# A nanobody against a Pasteurellaceae Arm DNA-binding domain

A lysine in a strand crowded with basic residues was the most distinctive feature of the site on this target, an Arm DNA-binding domain-containing protein from Pasteurellaceae. The sequence used may represent only one domain of it. The binder was a nanobody of 124 residues. All structures and effects on binding described here came from computation, and none from experiment.

Target sequence: MGTKIIQPLTNTQVEKAKYITGNKAELNDGGGLFLQLYPSGSKIWRFRYNHPVKQKRTKLTIGNYPDFSIAQARAKREEFKALLAQYIDP

Starting nanobody: QVKLEESGGGSVQTGGSLRLTCAASGRGFSDYDVGWFRQAPGKEREFVSGITSDGLPLGYADSVKGRFTISRDNAKNTVDLQMNSLKPEDTAIYYCAAPDPDGDLGSPSSVAYWGQGTQVTVSS

A model of the two together, with the target as the first chain:
């Protein structure tokens, strides 16, 4: 299983996640979805992808945890992946 | 590349207000998260607040919560920090900051672009 597969996050991991000074602070859920942590204590769901036209890796913002639950963030990820499969920028 | 320039600094008495503006030039400012950091004499730069490219605030340092408000206007290529109820402890150089588009604002080491800084001085 090792480093070849990103293990999905649990609700507990997301709830207990804390920003650590000096470290890049994101928790990866796979499929482009990650939770980004800030010194303020904010936790922001983001989706990282390859732009279908600009030939650049980019990201977009879904929303704050807990306003967006992990389930809601995953639903947005699947929506975005479907658009990307059609070469539509989400 | 983006170039950042802060304005709005100055001296005020305790309880006063200032509005800092970060003006950007260069391509693609609307693709960047933008943050404000500050550095008091003898201290490290610390995160004050940030805002995503699409306008979602990234929260505030505990020491400024309830007193500072971040906002952005992508049509004007600006990010503002409204600072109310200022205290002597808010005295610092305030820096506008942006990461690369796929980067992070969590620490000074992850910032790609810094402004020159603007001095804020709050007297008793």
């Amino acid at each position: 299983m090792g480093t070849k597969i990103i293990q999905p996050l649990t609700n507990t991991q997301v709830e207990k996640a804390k920003y650590i000074t000096g470290n890049k602070a994101e928790l990866n859920d796979g499929g482009g979805l990650f939770l980004q942590l800030y010194p303020s204590g904010s936790k922001i769901w983001r989706f990282r992808y390859n732009h279908p036209v600009k030939q650049k890796r980019t990201k977009l913002t879904i929303g704050n945890y807990p306003d967006f639950s992990i389930a809601q963030a995953r639903a947005k990820r699947e929506e975005f992946k479907a658009l990307l499969a059609q070469y539509i920028d989400p | 590349q983006v170039k950042l320039e802060e304005s709005g600094g100055g001296s005020v008495q305790t309880g006063g207000s200032l509005r800092l503006t970060c003006a950007a030039s260069g391509r693609g400012f609307s693709d960047y998260d933008v943050g404000w950091f500050r550095q008091a004499p003898g201290k490290e730069r610390e995160f004050v607040s940030g805002i995503t490219s699409d306008g979602l605030p990234l929260g505030y340092a505990d020491s400024v919560k309830g007193r500072f408000t971040i906002s952005r206007d992508n049509a004007k290529n600006t990010v503002d920090l409204q600072m109310n109820s200022l205290k002597p402890e808010d005295t610092a150089i305030y820096y506008c900051a942006a990461p690369d588009p796929d980067g992070d604002l969590g620490s000074p080491s992850s910032v790609a672009y810094w402004g020159q800084g603007t001095q804020v001085t709050v007297s008793s």

Residues are numbered sequentially along each chain, without an antibody numbering scheme. The lysine was target Lys59, which hydrogen-bonded to the backbone of binder Pro101 and Gly103 in CDR3. Together with target Arg46, it also formed salt bridges to Asp33 of CDR1. The CDR2 leucines lay on the neighboring strands, and framework Phe47 rested on target Pro39. Each variant was compared with its parent sequence, the best design up to that point.

## CDR2 and the strand surface

In terms of predicted binding, L56N was a long step backward from the parent sequence. Binder Leu56 had covered target Ile44, Gly63 and Asn64, whereas the asparagine variant could not be placed reliably. A glycine leaves room on a strand for a partner's side chain, and a polar amide was probably a poor substitute for leucine on this largely nonpolar patch.

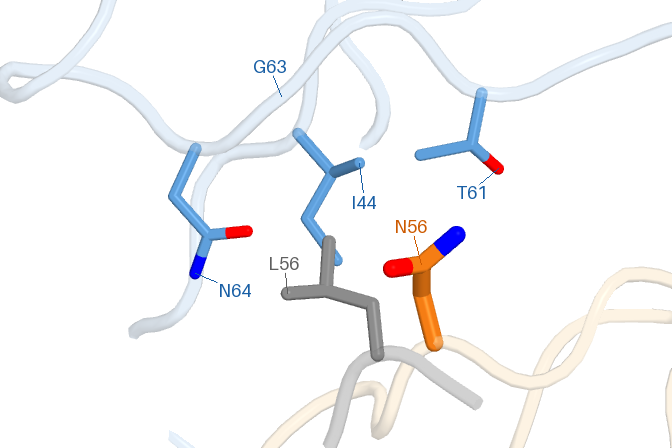
L56N beside target Ile44, Thr61, Gly63 and Asn64, with the old side chain in gray, the new one in orange and target residues in blue. Dashes in these pictures mark polar contacts in a single prediction; the text follows the consensus of the predictions, so the two can differ.

The binder was next altered by L58F+G103D, and its predicted grip was greatly loosened. Leu58 of CDR2 had nestled against target Tyr38 and Ile44 while its backbone bonded to Ser40 and Ser42. No dependable complex remained. A rigid ring may have crowded that niche, or aspartate may have disturbed the CDR3 backbone beside target Lys59.

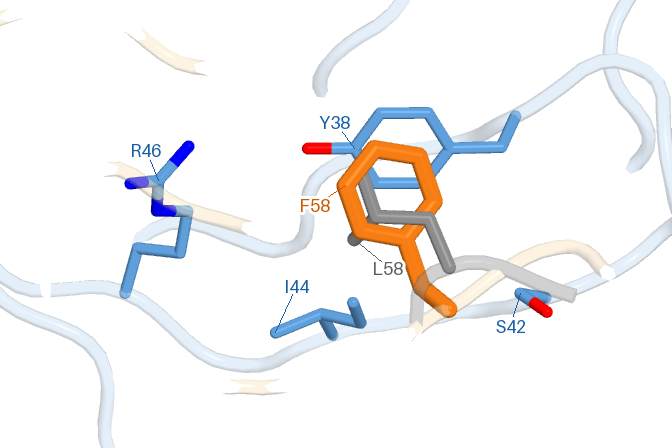
L58F with target Tyr38, Ser42, Ile44 and Arg46.

With D54G+L56N+G103P, binding was likely to be far poorer, and the binder's placement became uncertain. Asp54 of CDR2 had only grazed target Thr61, but the variant repeated the costly Asn56. Proline also restricts the backbone, which could have harmed the bond from binder position 103 to target Lys59.

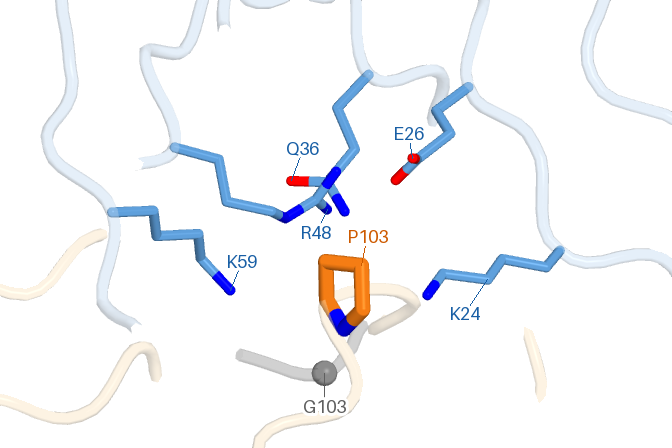
G103P, overlaid on the earlier design's pose, near target Gln36, Arg48 and Lys59.

D33Y+G59Q+D104Q was a severe setback in predicted binding and gave no trustworthy structure. It removed the charge that paired binder Asp33 with target Arg46 and Lys59, and changed Asp104 of CDR3, which had hydrogen-bonded to target Gln36. It also added bulk at binder Gly59, close to target Ser40 and Ser42. Any of these could have contributed.

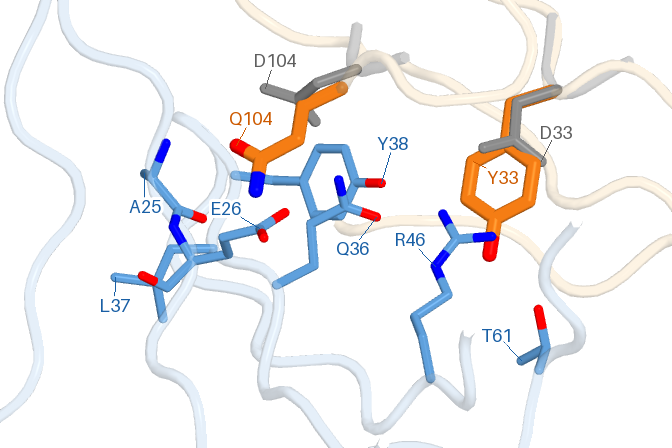
D33Y and D104Q, overlaid on the earlier design's pose, near target Gln36, Tyr38 and Arg46.

L58H+D102E sharply loosened the modelled grip, leaving the arrangement of the chains unresolved. Binder Asp102 had made only glancing contact with target Arg48 and Lys59, and glutamate preserved its charge. Suspicion therefore fell more on binder His58, a polar ring in place of the leucine against target Tyr38 and Ile44.

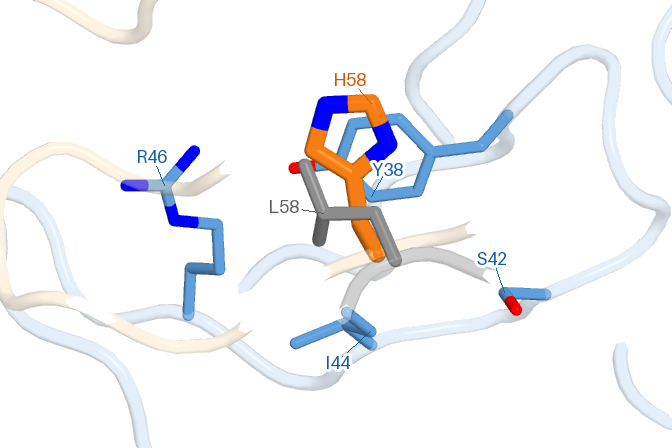
L58H with target Tyr38, Ser42, Ile44 and Arg46.

When L56I+G106M was made, binding was expected to be much poorer, and no convincing complex emerged. Isoleucine branches closer to the backbone than leucine and may have fitted target Ile44 and Gly63 less well. Methionine added a long side chain in CDR3, where the backbone of Gly106 had bonded to target Tyr19. The starting sequence remained the parent.

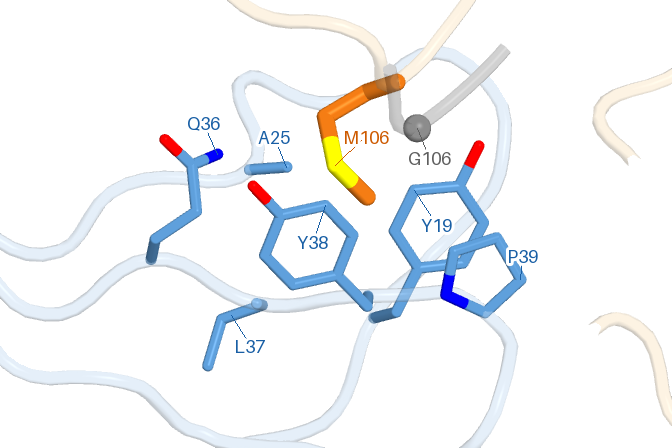
G106M near target Tyr19, Ala25, Tyr38 and Pro39.

## CDR3 and the CDR2 contacts beside it

In terms of predicted binding, L58M+P101Y was an improvement, and it became the parent sequence. Binder Met58 reproduced the contacts of leucine. Tyr101 kept the backbone bond to target Lys59 and additionally lay along Arg57 and Thr58, where a ring could cover the nonpolar parts of polar side chains.

Elsewhere, binder Thr52 met target Arg46, and binder Asp54 settled against target Thr61 and bonded to its backbone. Target Lys59 lost its links to binder Asp33 and Gly103. The new contacts suggested a role for the tyrosine, although the replacements were not separated.

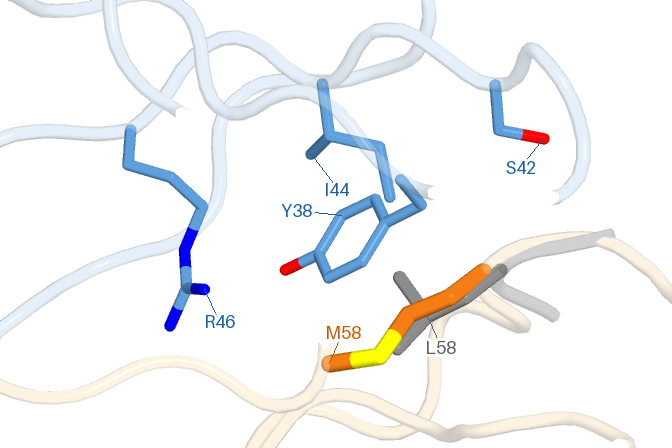
L58M with target Tyr38, Ser42, Ile44 and Arg46.

The binder was then altered by D104Y alone. Its predicted grip was tightened, and the replacement was carried forward. In the parent, binder Asp104 had merely brushed target Ala25 and Gln36. Tyrosine lay against both and reached target Tyr19 and Tyr38, apparently filling a partly aromatic hollow that a small, charged residue could not.

Binder Gly103 regained its bond to target Lys59, framework Lys65 bonded to the backbone of target Ser40, and binder Leu56 gained contact with target Asn64. Binder Thr52 slipped off target Arg46.

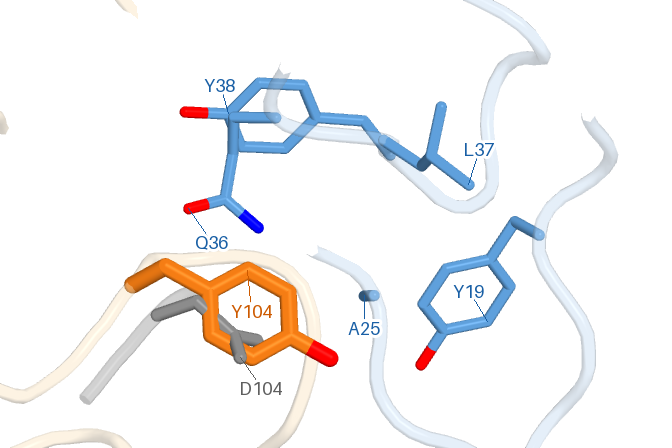
D104Y among target Tyr19, Ala25, Gln36 and Tyr38.

With L56I+G103Q+S107N, binding was likely to be poorer. Binder Ile56 touched only Thr61 of the target, giving up Ile44, Gly63 and Asn64. Gln103 lost the backbone bond to target Lys59, and Asn107 lost serine's faint contact with target Tyr19. Binder Tyr104 also withdrew from both target tyrosines, and binder Lys65 from target Ser40. A new backbone bond from binder Gly59 to target Ser42 evidently did not compensate.

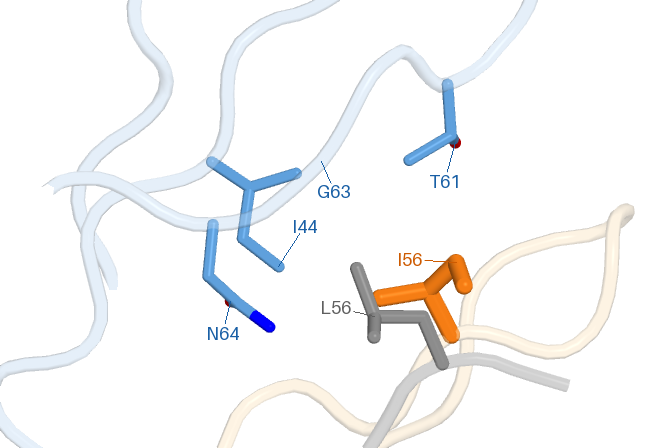
L56I beside target Ile44, Thr61, Gly63 and Asn64.

D33G+Y104H fell far behind the parent sequence in predicted binding and could not be positioned with confidence. Glycine removed the binder's salt bridge to target Arg46, while histidine offered a smaller, more polar ring to the hollow by target Tyr19 and Tyr38. The cost could not be divided between them.

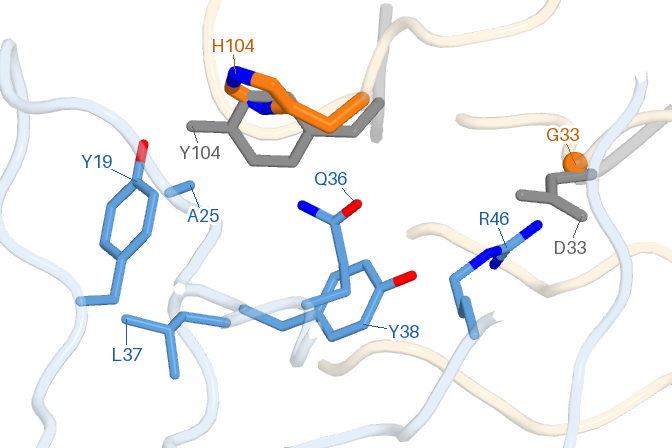
Y104H and D33G with target Tyr19, Gln36, Tyr38 and Arg46.

The reversion M58L kept the modelled grip about as it was. Leucine made the same contacts as methionine with target Tyr38, Ile44, Ser40 and Ser42, though binder Asp54 lost a hydrogen bond to target Thr61. Either aliphatic residue thus seemed suitable, which suggested that the earlier gain from L58M+P101Y had come mainly from the tyrosine. The parent retained Met58.

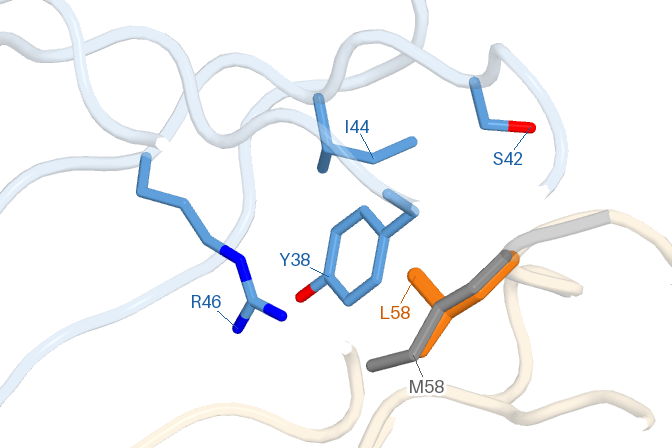
M58L with target Tyr38, Ser42, Ile44 and Arg46.

## The Thr61 surface and the Tyr19 region

When T52L+Y104R+G106F was made, binding was expected to be far poorer, and no reliable binding mode was found. Leucine enlarged a CDR2 residue already touching target Thr61. Arginine replaced the binder's Tyr104 ring with a positive charge near a basic surface, and phenylalanine added bulk where binder Gly106 had bonded to target Tyr19.

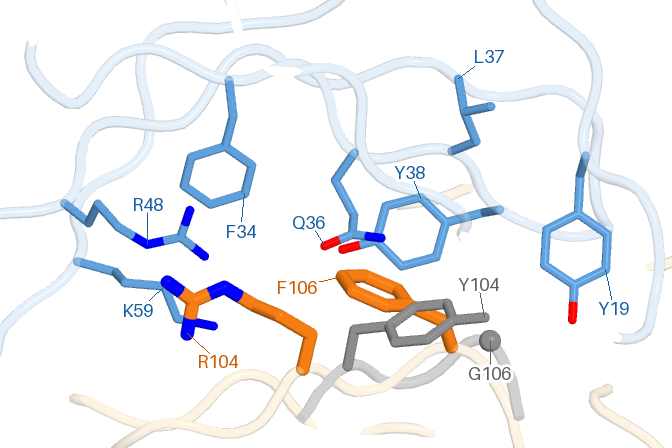
Y104R and G106F, overlaid on the earlier design's pose, near target Tyr19, Gln36, Tyr38 and Arg48.

T52F by itself was a large step backward in predicted binding. Binder Thr52 had sat against target Thr61, and with phenylalanine the model no longer settled on a complex. The likeliest explanation was too little room for a ring, which would also fit the loss seen in the variant containing Leu52.

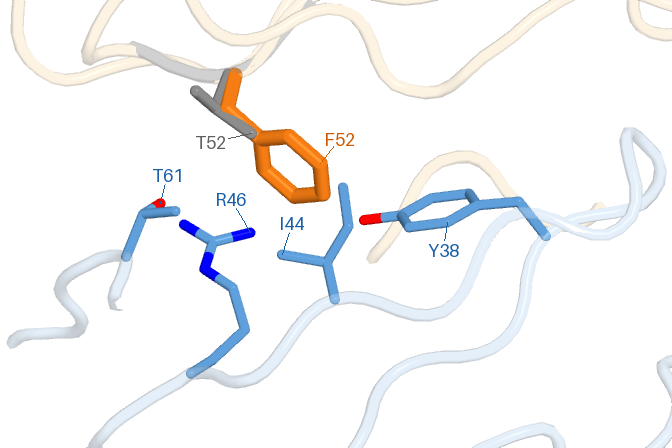
T52F, overlaid on the earlier design's pose, near target Tyr38, Ile44, Arg46 and Thr61.

The binder was altered by Y104L+L105I, which loosened its predicted grip. Leu104 kept contact with target Gln36 but lay toward Phe34 and Lys59, leaving Tyr19, Ala25 and Tyr38. Binder position 105 stayed marginal with either residue. Nonpolar character alone therefore seemed insufficient at position 104.

Binder Tyr101 traded side-chain contact with target Lys59 for Lys56, and binder Gly59 bonded to target Ser42. The links from binder Asp102 to target Arg57 and from binder Lys65 to target Ser40 disappeared.

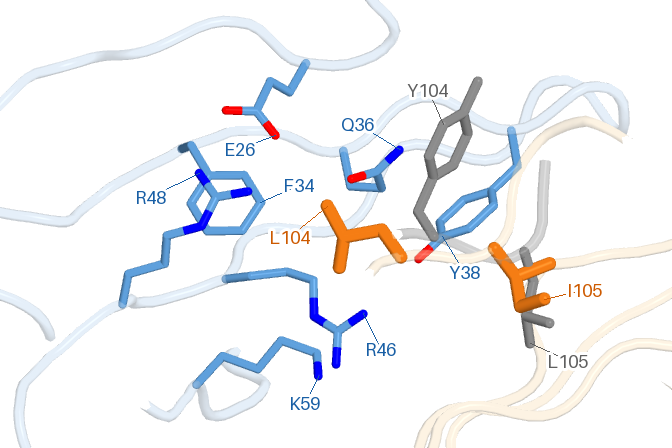
Y104L and L105I near target Phe34, Gln36, Tyr38 and Lys59.

With G59A+G103N+S107N, binding was likely to be much poorer, and the complex was poorly defined. Binder Gly59 and Ser107 had scarcely reached the target, while Gly103 had supplied a backbone bond to target Lys59. Glycine permits tight approaches and unusual backbone angles, so losing either one may have mattered, but the contacts did not identify a cause.

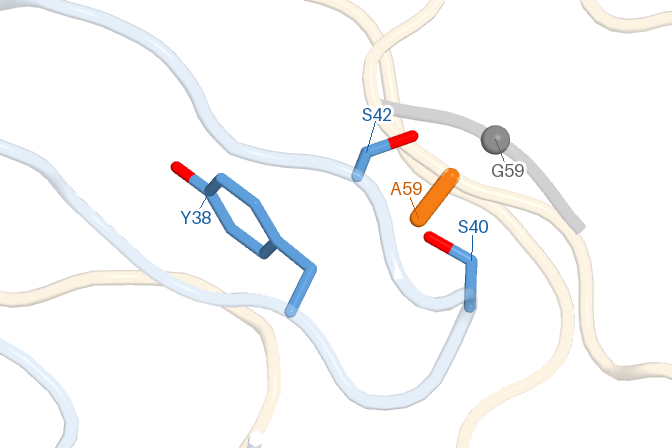
G59A, overlaid on the earlier design's pose, near target Tyr38, Ser40 and Ser42.

## The basic strand and Arg46

In terms of predicted binding, S53W+Y101F+D102E was an advance, and it became the parent sequence. Ser53 of CDR2 had made no lasting contact, whereas tryptophan lay on target Leu60 and hydrogen-bonded to the backbone of target Lys59. Binder Phe101 preserved tyrosine's contacts with target Arg48, Arg57, Thr58 and Lys59, so the hydroxyl appeared dispensable. Binder Glu102 kept the salt bridge to target Arg57.

Binder Thr52 returned to target Arg46, and binder Leu56 left target Asn64. Tryptophan was the most plausible source of the gain, but it was never tested alone.

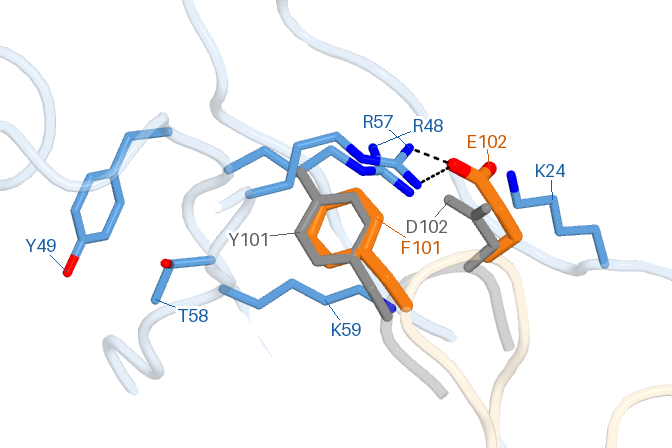
Y101F and D102E beside target Arg48, Arg57, Thr58 and Lys59.

D54E+F101E+Y104N weakened the modelled grip. Binder Glu54 kept the bonds to target Thr61 and added a salt bridge to Arg46. However, Glu101 only skimmed target Lys56, Arg57 and Lys59, without phenylalanine's broad contact or backbone bond. Asn104 retained only target Gln36, losing the hydrogen bond that tyrosine had made to Tyr19 in this parent. Binder Leu56 and Lys65 also left target Gly63 and Ser40, respectively. Complementary charge apparently could not make up for the two rings.

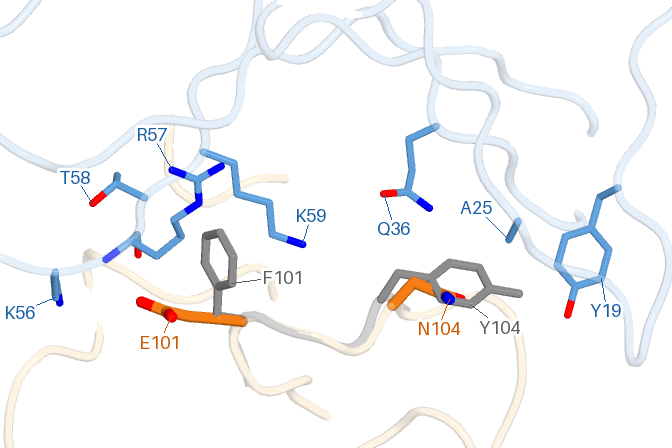
Y104N and F101E with target Tyr19, Gln36, Arg57 and Lys59.

When T52S+F101N+Y104R was made, binding was expected to be far poorer, with no credible placement of the binder. Both CDR3 rings were again removed, one from the target's basic strand and one from the hollow by target Tyr19. Serine also lacked the methyl group of binder Thr52, which had touched target Arg46 and bonded to Thr61.

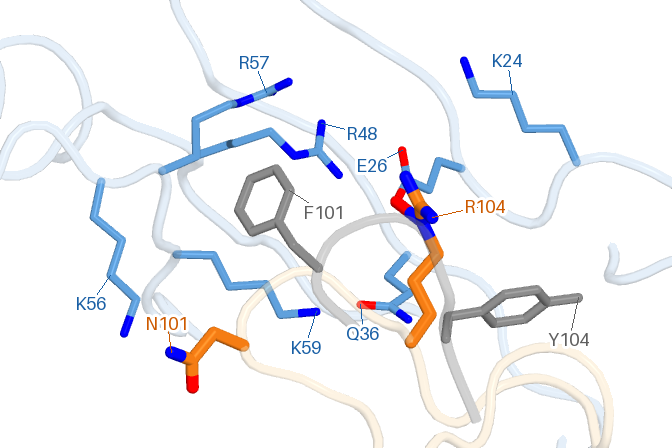
Y104R and F101N near target Gln36, Arg48, Arg57 and Lys59.

D33K+D54V was a major step backward in predicted binding and yielded no dependable structure. Binder Lys33 put a positive charge where aspartate had paired with target Arg46, and Val54 could not form side-chain hydrogen bonds to target Thr61. Repulsion and lost bonding were both plausible causes.

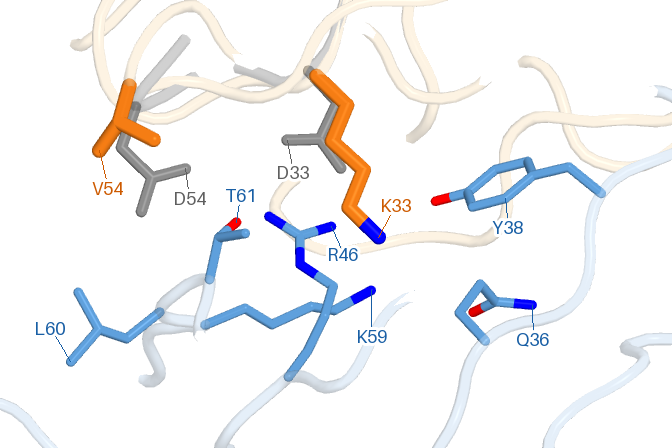
D54V and D33K, overlaid on the earlier design's pose, near target Arg46, Lys59 and Thr61.

## The assembled interface

The best design overall carried S53W+L58M+P101F+D102E+D104Y relative to the start. It was predicted to bind far better than the starting nanobody, with a confidently modelled interface.

Final nanobody: QVKLEESGGGSVQTGGSLRLTCAASGRGFSDYDVGWFRQAPGKEREFVSGITWDGLPMGYADSVKGRFTISRDNAKNTVDLQMNSLKPEDTAIYYCAAPDFEGYLGSPSSVAYWGQGTQVTVSS

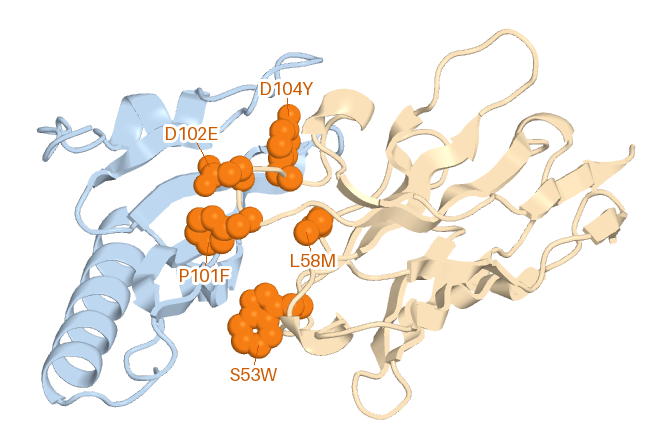
The whole final complex, with the target in pale blue, the binder in pale orange and side chains that differ from the start as orange spheres.

## What the target asked of a binder

The predictions favored aromatic rings at two CDR3 positions. Tyrosine at 104, the only gain traced to a single replacement, lay among target Tyr19, Ala25, Gln36 and Tyr38. Phenylalanine or tyrosine at 101 covered the target strand from Arg57 to Lys59. In CDR2, they favored leucine at 56 over target Ile44 and Gly63, leucine or methionine at 58 against target Tyr38 and Ile44, and a compact threonine at 52. Tryptophan at 53, on target Leu60, had less direct support.

Polar contacts surrounded these positions. Binder Asp31, Asp33 and Glu102 paired with target Lys56, Arg46 and Arg57, respectively, and binder Asp54 bonded to target Thr61. Binder Gly103 and Gly106 offered backbone bonds to target Lys59 and Tyr19.

The predictions argued most directly against asparagine at binder position 56 and phenylalanine at 52. On evidence from combined replacements, they also discouraged rings at 58, removing the acid at 33, exchanging either CDR3 ring for another kind of side chain, and replacing the glycines at 59, 103 and 106.